# Designing a minibinder against molybdenum cofactor biosynthesis protein B

The target was molybdenum cofactor biosynthesis protein B from Devosiaceae.

Target sequence: MFKSERDDKKPFVPLSFFVIAVSDTRTLETDTSGALLKEMIEADGHHVFDRTVVPDVVHQLRARVQGVAADTHIDVIITTGGTGFTGRDVTPEAIEPLFDKRMDGFSVLFHQLSAQNIGTSTIQSRATAGLIGKTFVFCLPGSKGAVRDAWTGILRHQFDYRTKPCNFVEIMPRLQEHLQRLEVEQ

Starting binder sequence: SMTRLEELAQRMREFFEREGAVELLGSDDTEEGRKALMEVIKRFRERENLMYLSDDTILEAARRARRM

Predicted complex (target, then binder):
């Protein structure tokens, strides 16, 4: 478990999440990992605006993530499933080409934490994360254990404005600052 | 401040008003009414680029738009 300190003088800032289960066979009713993820996000005071299931098909998953990322009211996308090595596991191939910035540190920390629970089996997952425009995207394995590891061990802290020394909430206003031209020189 | 679901419902209400279809928001108790409602909802989703949202979220927005 990683150390995390909070600055209790800062307010909690609720964010808006979009959850996507990548599965050919699950429905919202049978997607227990997505249901757990929604429960944990909302228990921490955030909002899950929508939760969907998308097939293990590259172009459908890619289009869905692009559509969600274009919605300026959605701060974070979390996908579950499709991160293994079978022929049906396509989530990294669908989503990683969309990243403006790849968050390799998430994969490193996730596997460190995951290995404490499942040992060498952690290498059978291709957990990945990155930034698309101003939307954070995290691609998790499909198990409830992986979802719990990612949220409670990493993501809940980084999406808490009170986390020290750094958190993602504090940089959200600056994610696209290079696209805003200030007229300071004029 | 207005929630994001309330904002979506307001946009849907305005679209139904422009389509002359506001009364359809309450017409889900017959197959004909439900079909007509879903056709206007489909046009709304396409016009507003909202096909990425789930049916459940869109229908919740419709329920809220009905109460406006």
């Amino acid at each position: 478990m990683f150390k995390s300190e909070r600055d209790d003088k800062k307010p909690f800032v609720p964010l808006s999440f979009f959850v996507i289960a990548v599965s050919d066979t699950r429905t919202l009713e049978t997607d227990t990992s997505g249901a757990l993820l929604k429960e944990m996000i909302e228990a921490d005071g955030h909002h899950v605006f929508d939760r969907t299931v998308v097939p293990d098909v590259v172009h459908q998953l890619r289009a869905r993530v692009q559509g969600v990322a274009a919605d300026t009211h959605i701060d974070v996308i979390i996908t579950t499933g499709g991160t293994g090595f079978t022929g049906r596991d396509v989530t990294p191939e669908a989503i990683e080409p969309l990243f403006d910035k790849r968050m390799d540190g998430f994969s490193v920390l996730f596997h460190q934490l995951s290995a404490q629970n499942i040992g060498t089996s952690t290498i059978q997952s291709r957990a990945t994360a990155g930034l698309i425009g101003k939307t954070f995207v995290f691609c998790l394995p499909g198990s409830k254990g992986a979802v719990r590891d990612a949220w409670t061990g990493i993501l809940r802290h980084q999406f808490d404005y009170r986390t020290k020394p750094c958190n993602f909430v504090e940089i959200m206003p600056r994610l696209q600052e290079h696209l805003q031209r200030l007229e300071v020189e004029q | 401040s207005m929630t994001r679901l309330e904002e979506l419902a307001q946009r849907m209400r305005e679209f139904f008003e422009r389509e002359g279809a506001v009364e359809l928001l309450g017409s889900d108790d017959t197959e004909e009414g439900r079909k007509a409602l879903m056709e206007v909802i489909k046009r709304f989703r396409e016009r507003e680029n909202l096909m990425y949202l789930s049916d459940d979220t869109i229908l919740e927005a419709a329920r809220r738009a009905r109460r406006m």

Nothing here rests on measurement; every structure and every effect on binding was predicted.

## The binder's helix 1 and Tyr52 loop

Trial 1 made the substitutions R4W+L53I. Binder Arg4, in helix 1, lay against target Phe49 and His73 and formed a salt bridge with target Asp71, while binder Leu53, in a loop, also touched Phe49. The binder with R4W+L53I was predicted to fall far short of the running best, then the starting design. It could not be placed reliably on the target. Trading a salt bridge for a bulky indole may have been costly, but the two substitutions were not separated.

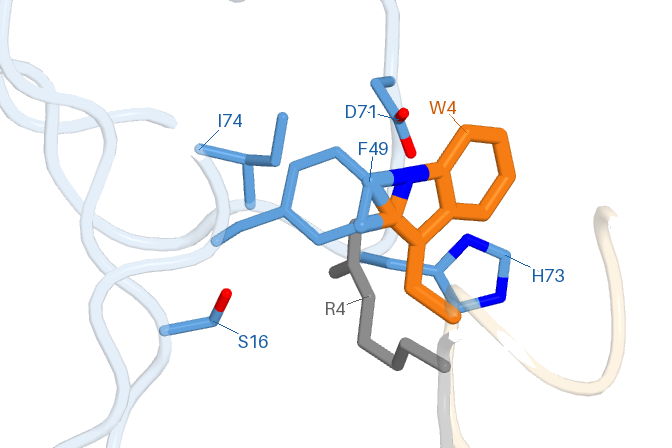
R4W near target Phe49, Asp71 and His73, with the old side chain gray, the new one orange and target residues blue. The close-ups each come from a single predicted structure, whose polar contacts are dashed; the discussion ignores those that don't recur across predictions.

Trial 2 introduced Y52A. The binder's loop residue Tyr52 rested against target Phe18, Gly67, Val68 and Asp71, and hydrogen-bonded to that aspartate. According to the model, Y52A likely diminished binding greatly. No dependable bound arrangement emerged. Alanine has neither ring nor hydroxyl, which suggested that tyrosine anchored the binder on this largely nonpolar patch.

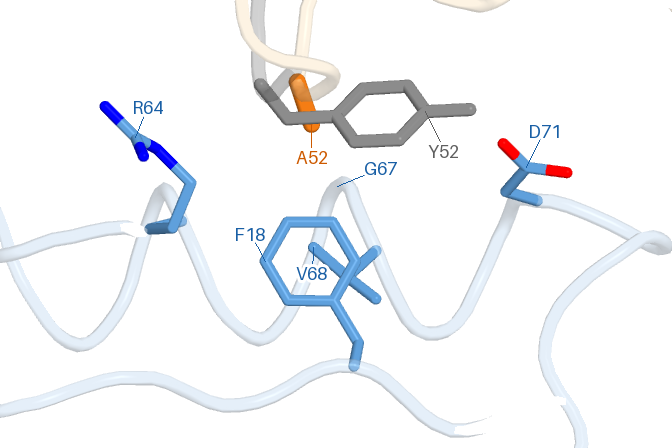
Y52A beside target Phe18, Gly67, Val68 and Asp71.

Trial 3 paired R4H+L5K in helix 1, where binder Arg4 made its salt bridge and Leu5 only grazed target Phe49. Taken as a pair, the substitutions appeared to favor predicted binding, and the variant became the running best. His4 kept the contacts with target Phe49 and His73 and hydrogen-bonded to Asp71, while Lys5 settled against Phe49. The salt bridge thus seemed replaceable. The gain could have come from the compact imidazole, from lysine's methylene chain meeting the aromatic ring, or from both.

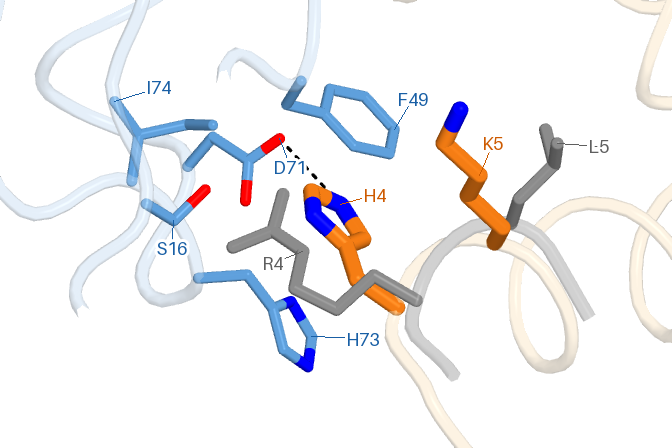
R4H+L5K with target Phe49, Asp71 and His73.

Trial 4 tested L53F, enlarging the binder's loop leucine that touched target Phe49. Relative to the running best, L53F severely weakened the modelled association. The model found no convincing placement for the binder. Although aromatic rings often pack well together, this position probably lacked room for a broad, rigid side chain.

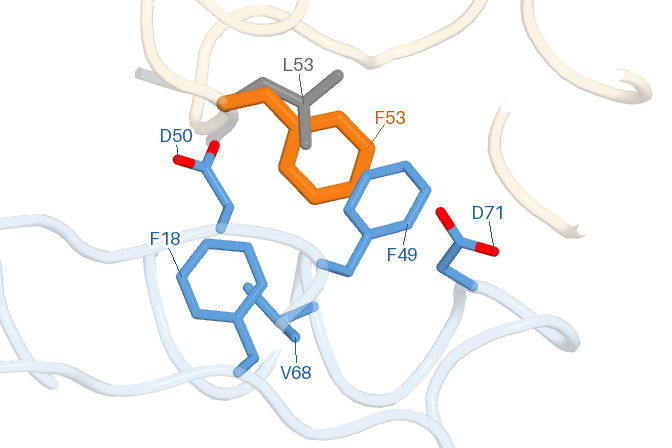
L53F near target Phe18, Phe49 and Asp50.

## The binder's helix 4 and the adjoining loop

Trial 5 made T57Q in helix 4. Binder Thr57 sat against target Phe49 and Asp50 and hydrogen-bonded to the latter. The binder with T57Q was predicted to underperform the running best by a wide margin, and its position on the target became uncertain. Threonine holds a hydroxyl and a methyl close to the backbone, and the longer glutamine plausibly could not reproduce that short-range fit.

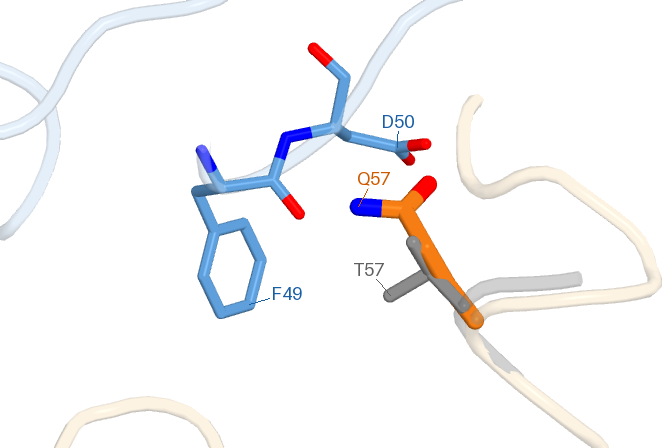
T57Q laid onto the earlier design's pose, with target Phe49 and Asp50.

Trial 6 combined H4L+Y52H+L53F. Binder His4 and Tyr52 both hydrogen-bonded to target Asp71, and Leu53 leaned on target Phe49. From what the model said, the combination likely diminished binding sharply. No trustworthy contacts could be read. L53F had been damaging alone and might have sufficed here, so little could be learned about the other two.

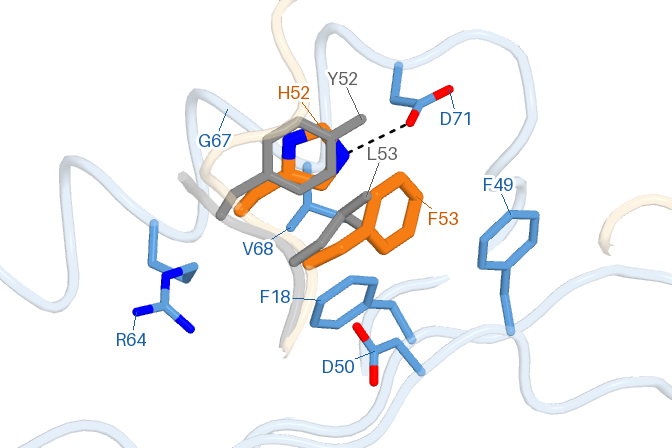
Y52H+L53F among target Phe18, Phe49, Val68 and Asp71.

## The periphery and the surface around target Asp71

Trial 7 introduced D28E at a binder loop residue with no persistent target contact. Taken on its own, D28E appeared about binding-neutral in the prediction, and it was not kept. Glu28 made no lasting contact either, so adding a methylene while preserving the charge presumably changed little for the target.

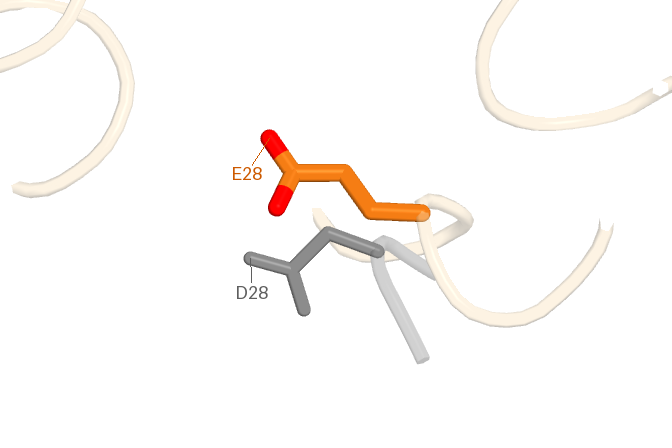
D28E, with no target residue close enough to be drawn.

Trial 8 made K5M+E7K+Y52D. Binder Lys5 touched target Phe49, binder Glu7 hydrogen-bonded to target His73, and Tyr52 covered its patch beside target Asp71. Relative to the running best, the set greatly weakened the computed association, leaving no well-defined complex. Asp52 would have removed the ring and brought a negative charge near Asp71, a plausible cause, though the helix 1 substitutions may have contributed.

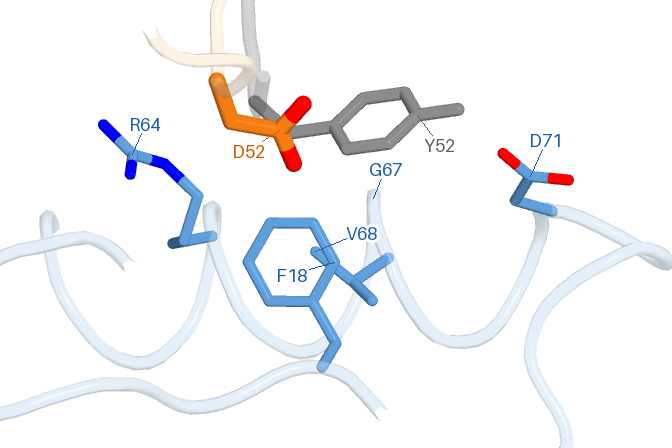
Y52D facing target Phe18, Gly67, Val68 and Asp71.

## The surface around target Phe49 and Asp50

Trial 9 tested L53M+T57S+A61I. Binder Leu53 and Thr57 both touched target Phe49, Thr57 also engaged target Asp50, and binder Ala61 had no stable contact. This binder was predicted to underperform the running best. Met53 still met Phe49, and Ser57 kept its packing and hydrogen bond with Asp50 but lost Phe49. Elsewhere, binder Lys5 gained a hydrogen bond to the Phe49 backbone, and binder Leu8 and Tyr52 reached that residue too. Losing threonine's methyl may have outweighed these additions, but no substitution was isolated.

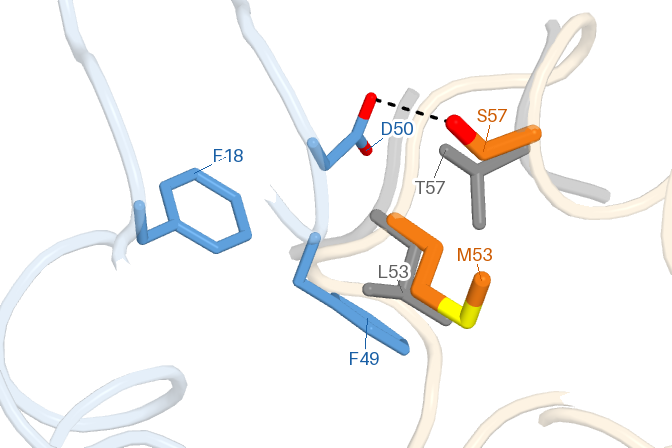
L53M+T57S with target Phe18, Phe49 and Asp50.

Trial 10 rewrote the binder's loop with Y52R+L53M+S54Y. Tyr52 lay on the patch around target Val68, Leu53 touched target Phe49, and Ser54 hydrogen-bonded to target Asp50 through both backbone and side chain. In the model, these substitutions likely diminished binding severely. The binder had no credible docked position. Arginine may have been a poor stand-in for the ring, and tyrosine too large for serine's close approach to Asp50.

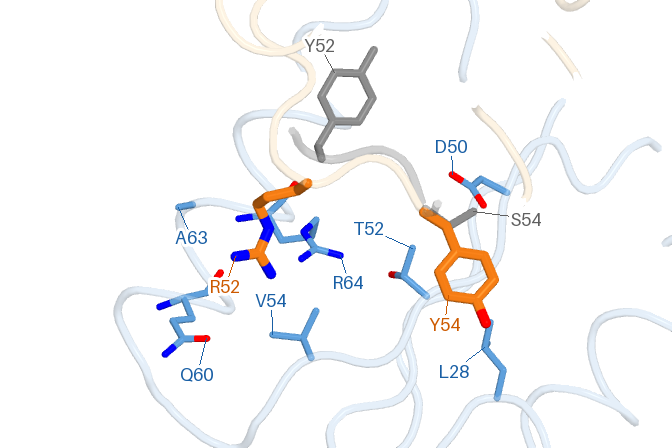
Y52R+S54Y laid onto the earlier design's pose, near target Leu28, Asp50, Thr52 and Arg64.

Trial 11 paired Y52F+S54M, replacing binder residues that hydrogen-bonded to target Asp71 and Asp50, respectively. Taken together, they appeared to disfavor predicted binding strongly. The bound geometry was left unresolved. Each substitution removed a hydroxyl facing a carboxylate, so either loss, or methionine's added length, could have been responsible.

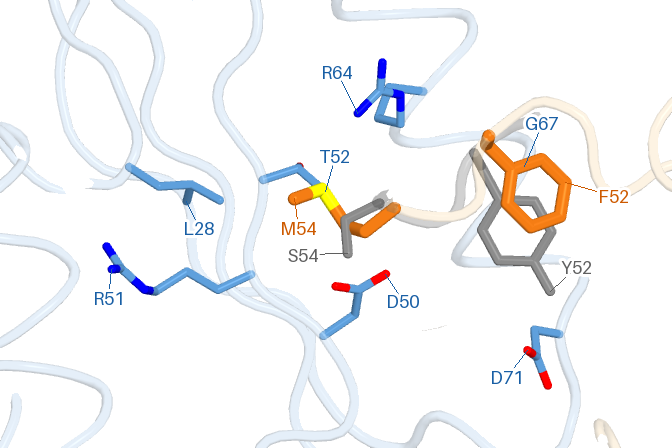
Y52F+S54M laid onto the earlier design's pose, near target Asp50, Arg64, Gly67 and Asp71.

Trial 12 combined R18E+L53I+A61I. Binder Leu53 touched target Phe49, whereas Arg18 in helix 1 and Ala61 in helix 4 had no regular partner on the target. Relative to the running best, the set strengthened the predicted association, and all three substitutions were carried forward. Ile53 stayed on Phe49, while Glu18 and Ile61 still lacked stable contacts. Binder Lys5 gained a hydrogen bond to the Phe49 backbone, and binder Leu8 came to rest on that residue.

Helix 1 may have seated better, but those contacts had also appeared in trial 9, so they did not fully explain the gain. The tolerance of Ile53 here hinted that R4W had been the liability in trial 1.

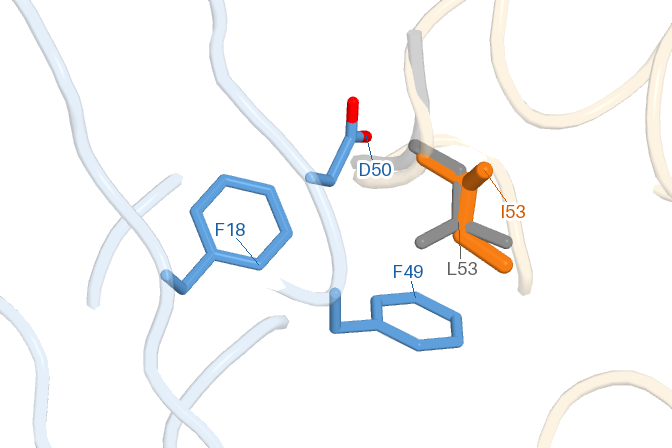
L53I beside target Phe18, Phe49 and Asp50.

## The binder's helix 1 and the target's histidines

Trial 13 reversed a charge with K5E. Binder Lys5 lay against target Phe49 and hydrogen-bonded to its backbone. Taken on its own, K5E appeared to favor modelled binding, and it joined the running best. Glu5 gave up the backbone bond but stayed on Phe49, and it both touched and hydrogen-bonded to target His47. Binder His4 also reached target Ile74. A carboxylate can accept a hydrogen bond from an imidazole, which probably made glutamate the better partner for this edge of the site.

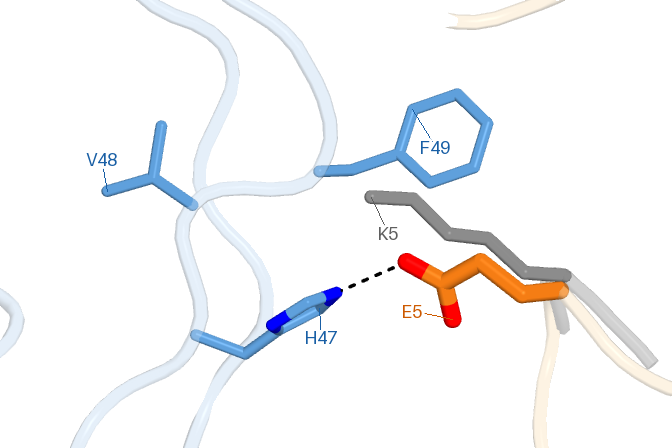
K5E with target His47, Val48 and Phe49.

Trial 14 made E7Q+Y52F. Binder Glu7 hydrogen-bonded to target His73, and binder Tyr52 to target Asp71. The binder with E7Q+Y52F was predicted to trail far behind the running best. Gln7 preserved the His73 bond. Phe52 retained the ring's packing and added target Ile74, but could not hydrogen-bond to Asp71. The missing hydroxyl was the likelier cause, consistent with trial 11, although the loss of charge at position 7 could not be excluded.

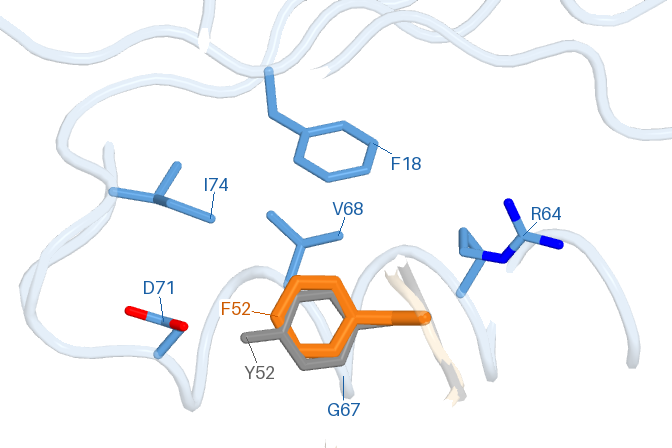
Y52F among target Phe18, Gly67, Val68, Asp71 and Ile74.

Trial 15 tested E5L. Binder Glu5 touched target His47 and Phe49 and hydrogen-bonded to the histidine. From what the model said, E5L likely diminished binding, so glutamate stayed. Leu5 kept only Phe49, and binder His4 lost its contact with target Ile74. This mirrored trial 13 and supported the inference that engaging His47 added something nonpolar packing alone did not supply.

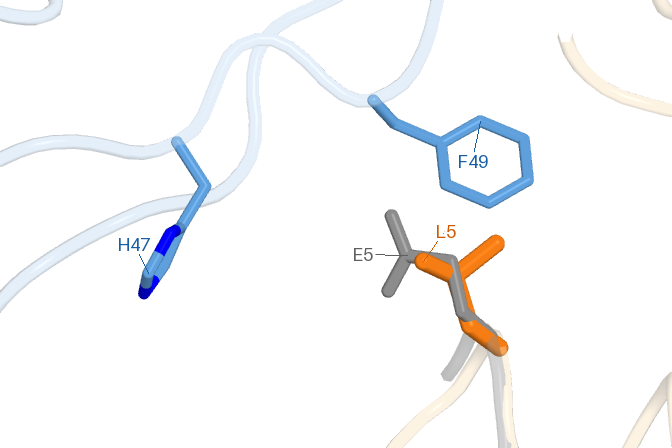
E5L beside target His47 and Phe49.

## The interface as a whole

The best design overall came from trial 13 and carried R4H+L5E+R18E+L53I+A61I relative to the start. It was predicted to bind far better than the starting design, with a confidently modelled interface.

Final binder sequence: SMTHEEELAQRMREFFEEEGAVELLGSDDTEEGRKALMEVIKRFRERENLMYISDDTILEIARRARRM

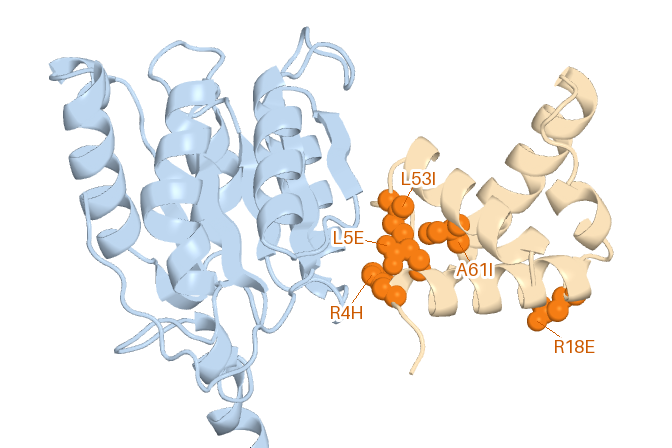
The whole final complex, with the target pale blue, the binder pale orange and side chains that differ from the start as orange spheres.

The predictions favored a binder that surrounded target Phe49 with modestly sized side chains and offered hydrogen bonds to the nearby aspartates and histidines. In the binder's loop and helix 4, that meant Tyr52, with a ring for target Phe18, Gly67 and Val68 and a hydroxyl for Asp71; a branched aliphatic residue at position 53; and the short hydroxyl side chains of Ser54 and Thr57 for target Asp50. In helix 1, it meant His4 by target Asp71 and His73, Glu5 for target His47, Glu7 for His73, and Leu8 on Phe49.

Single substitutions argued against alanine at binder position 52, phenylalanine at 53, glutamine at 57 and leucine at 5. With less certainty, because other changes accompanied them, the predictions also argued against tryptophan at position 4, serine at 57, and removing the hydroxyl of Tyr52 or Ser54.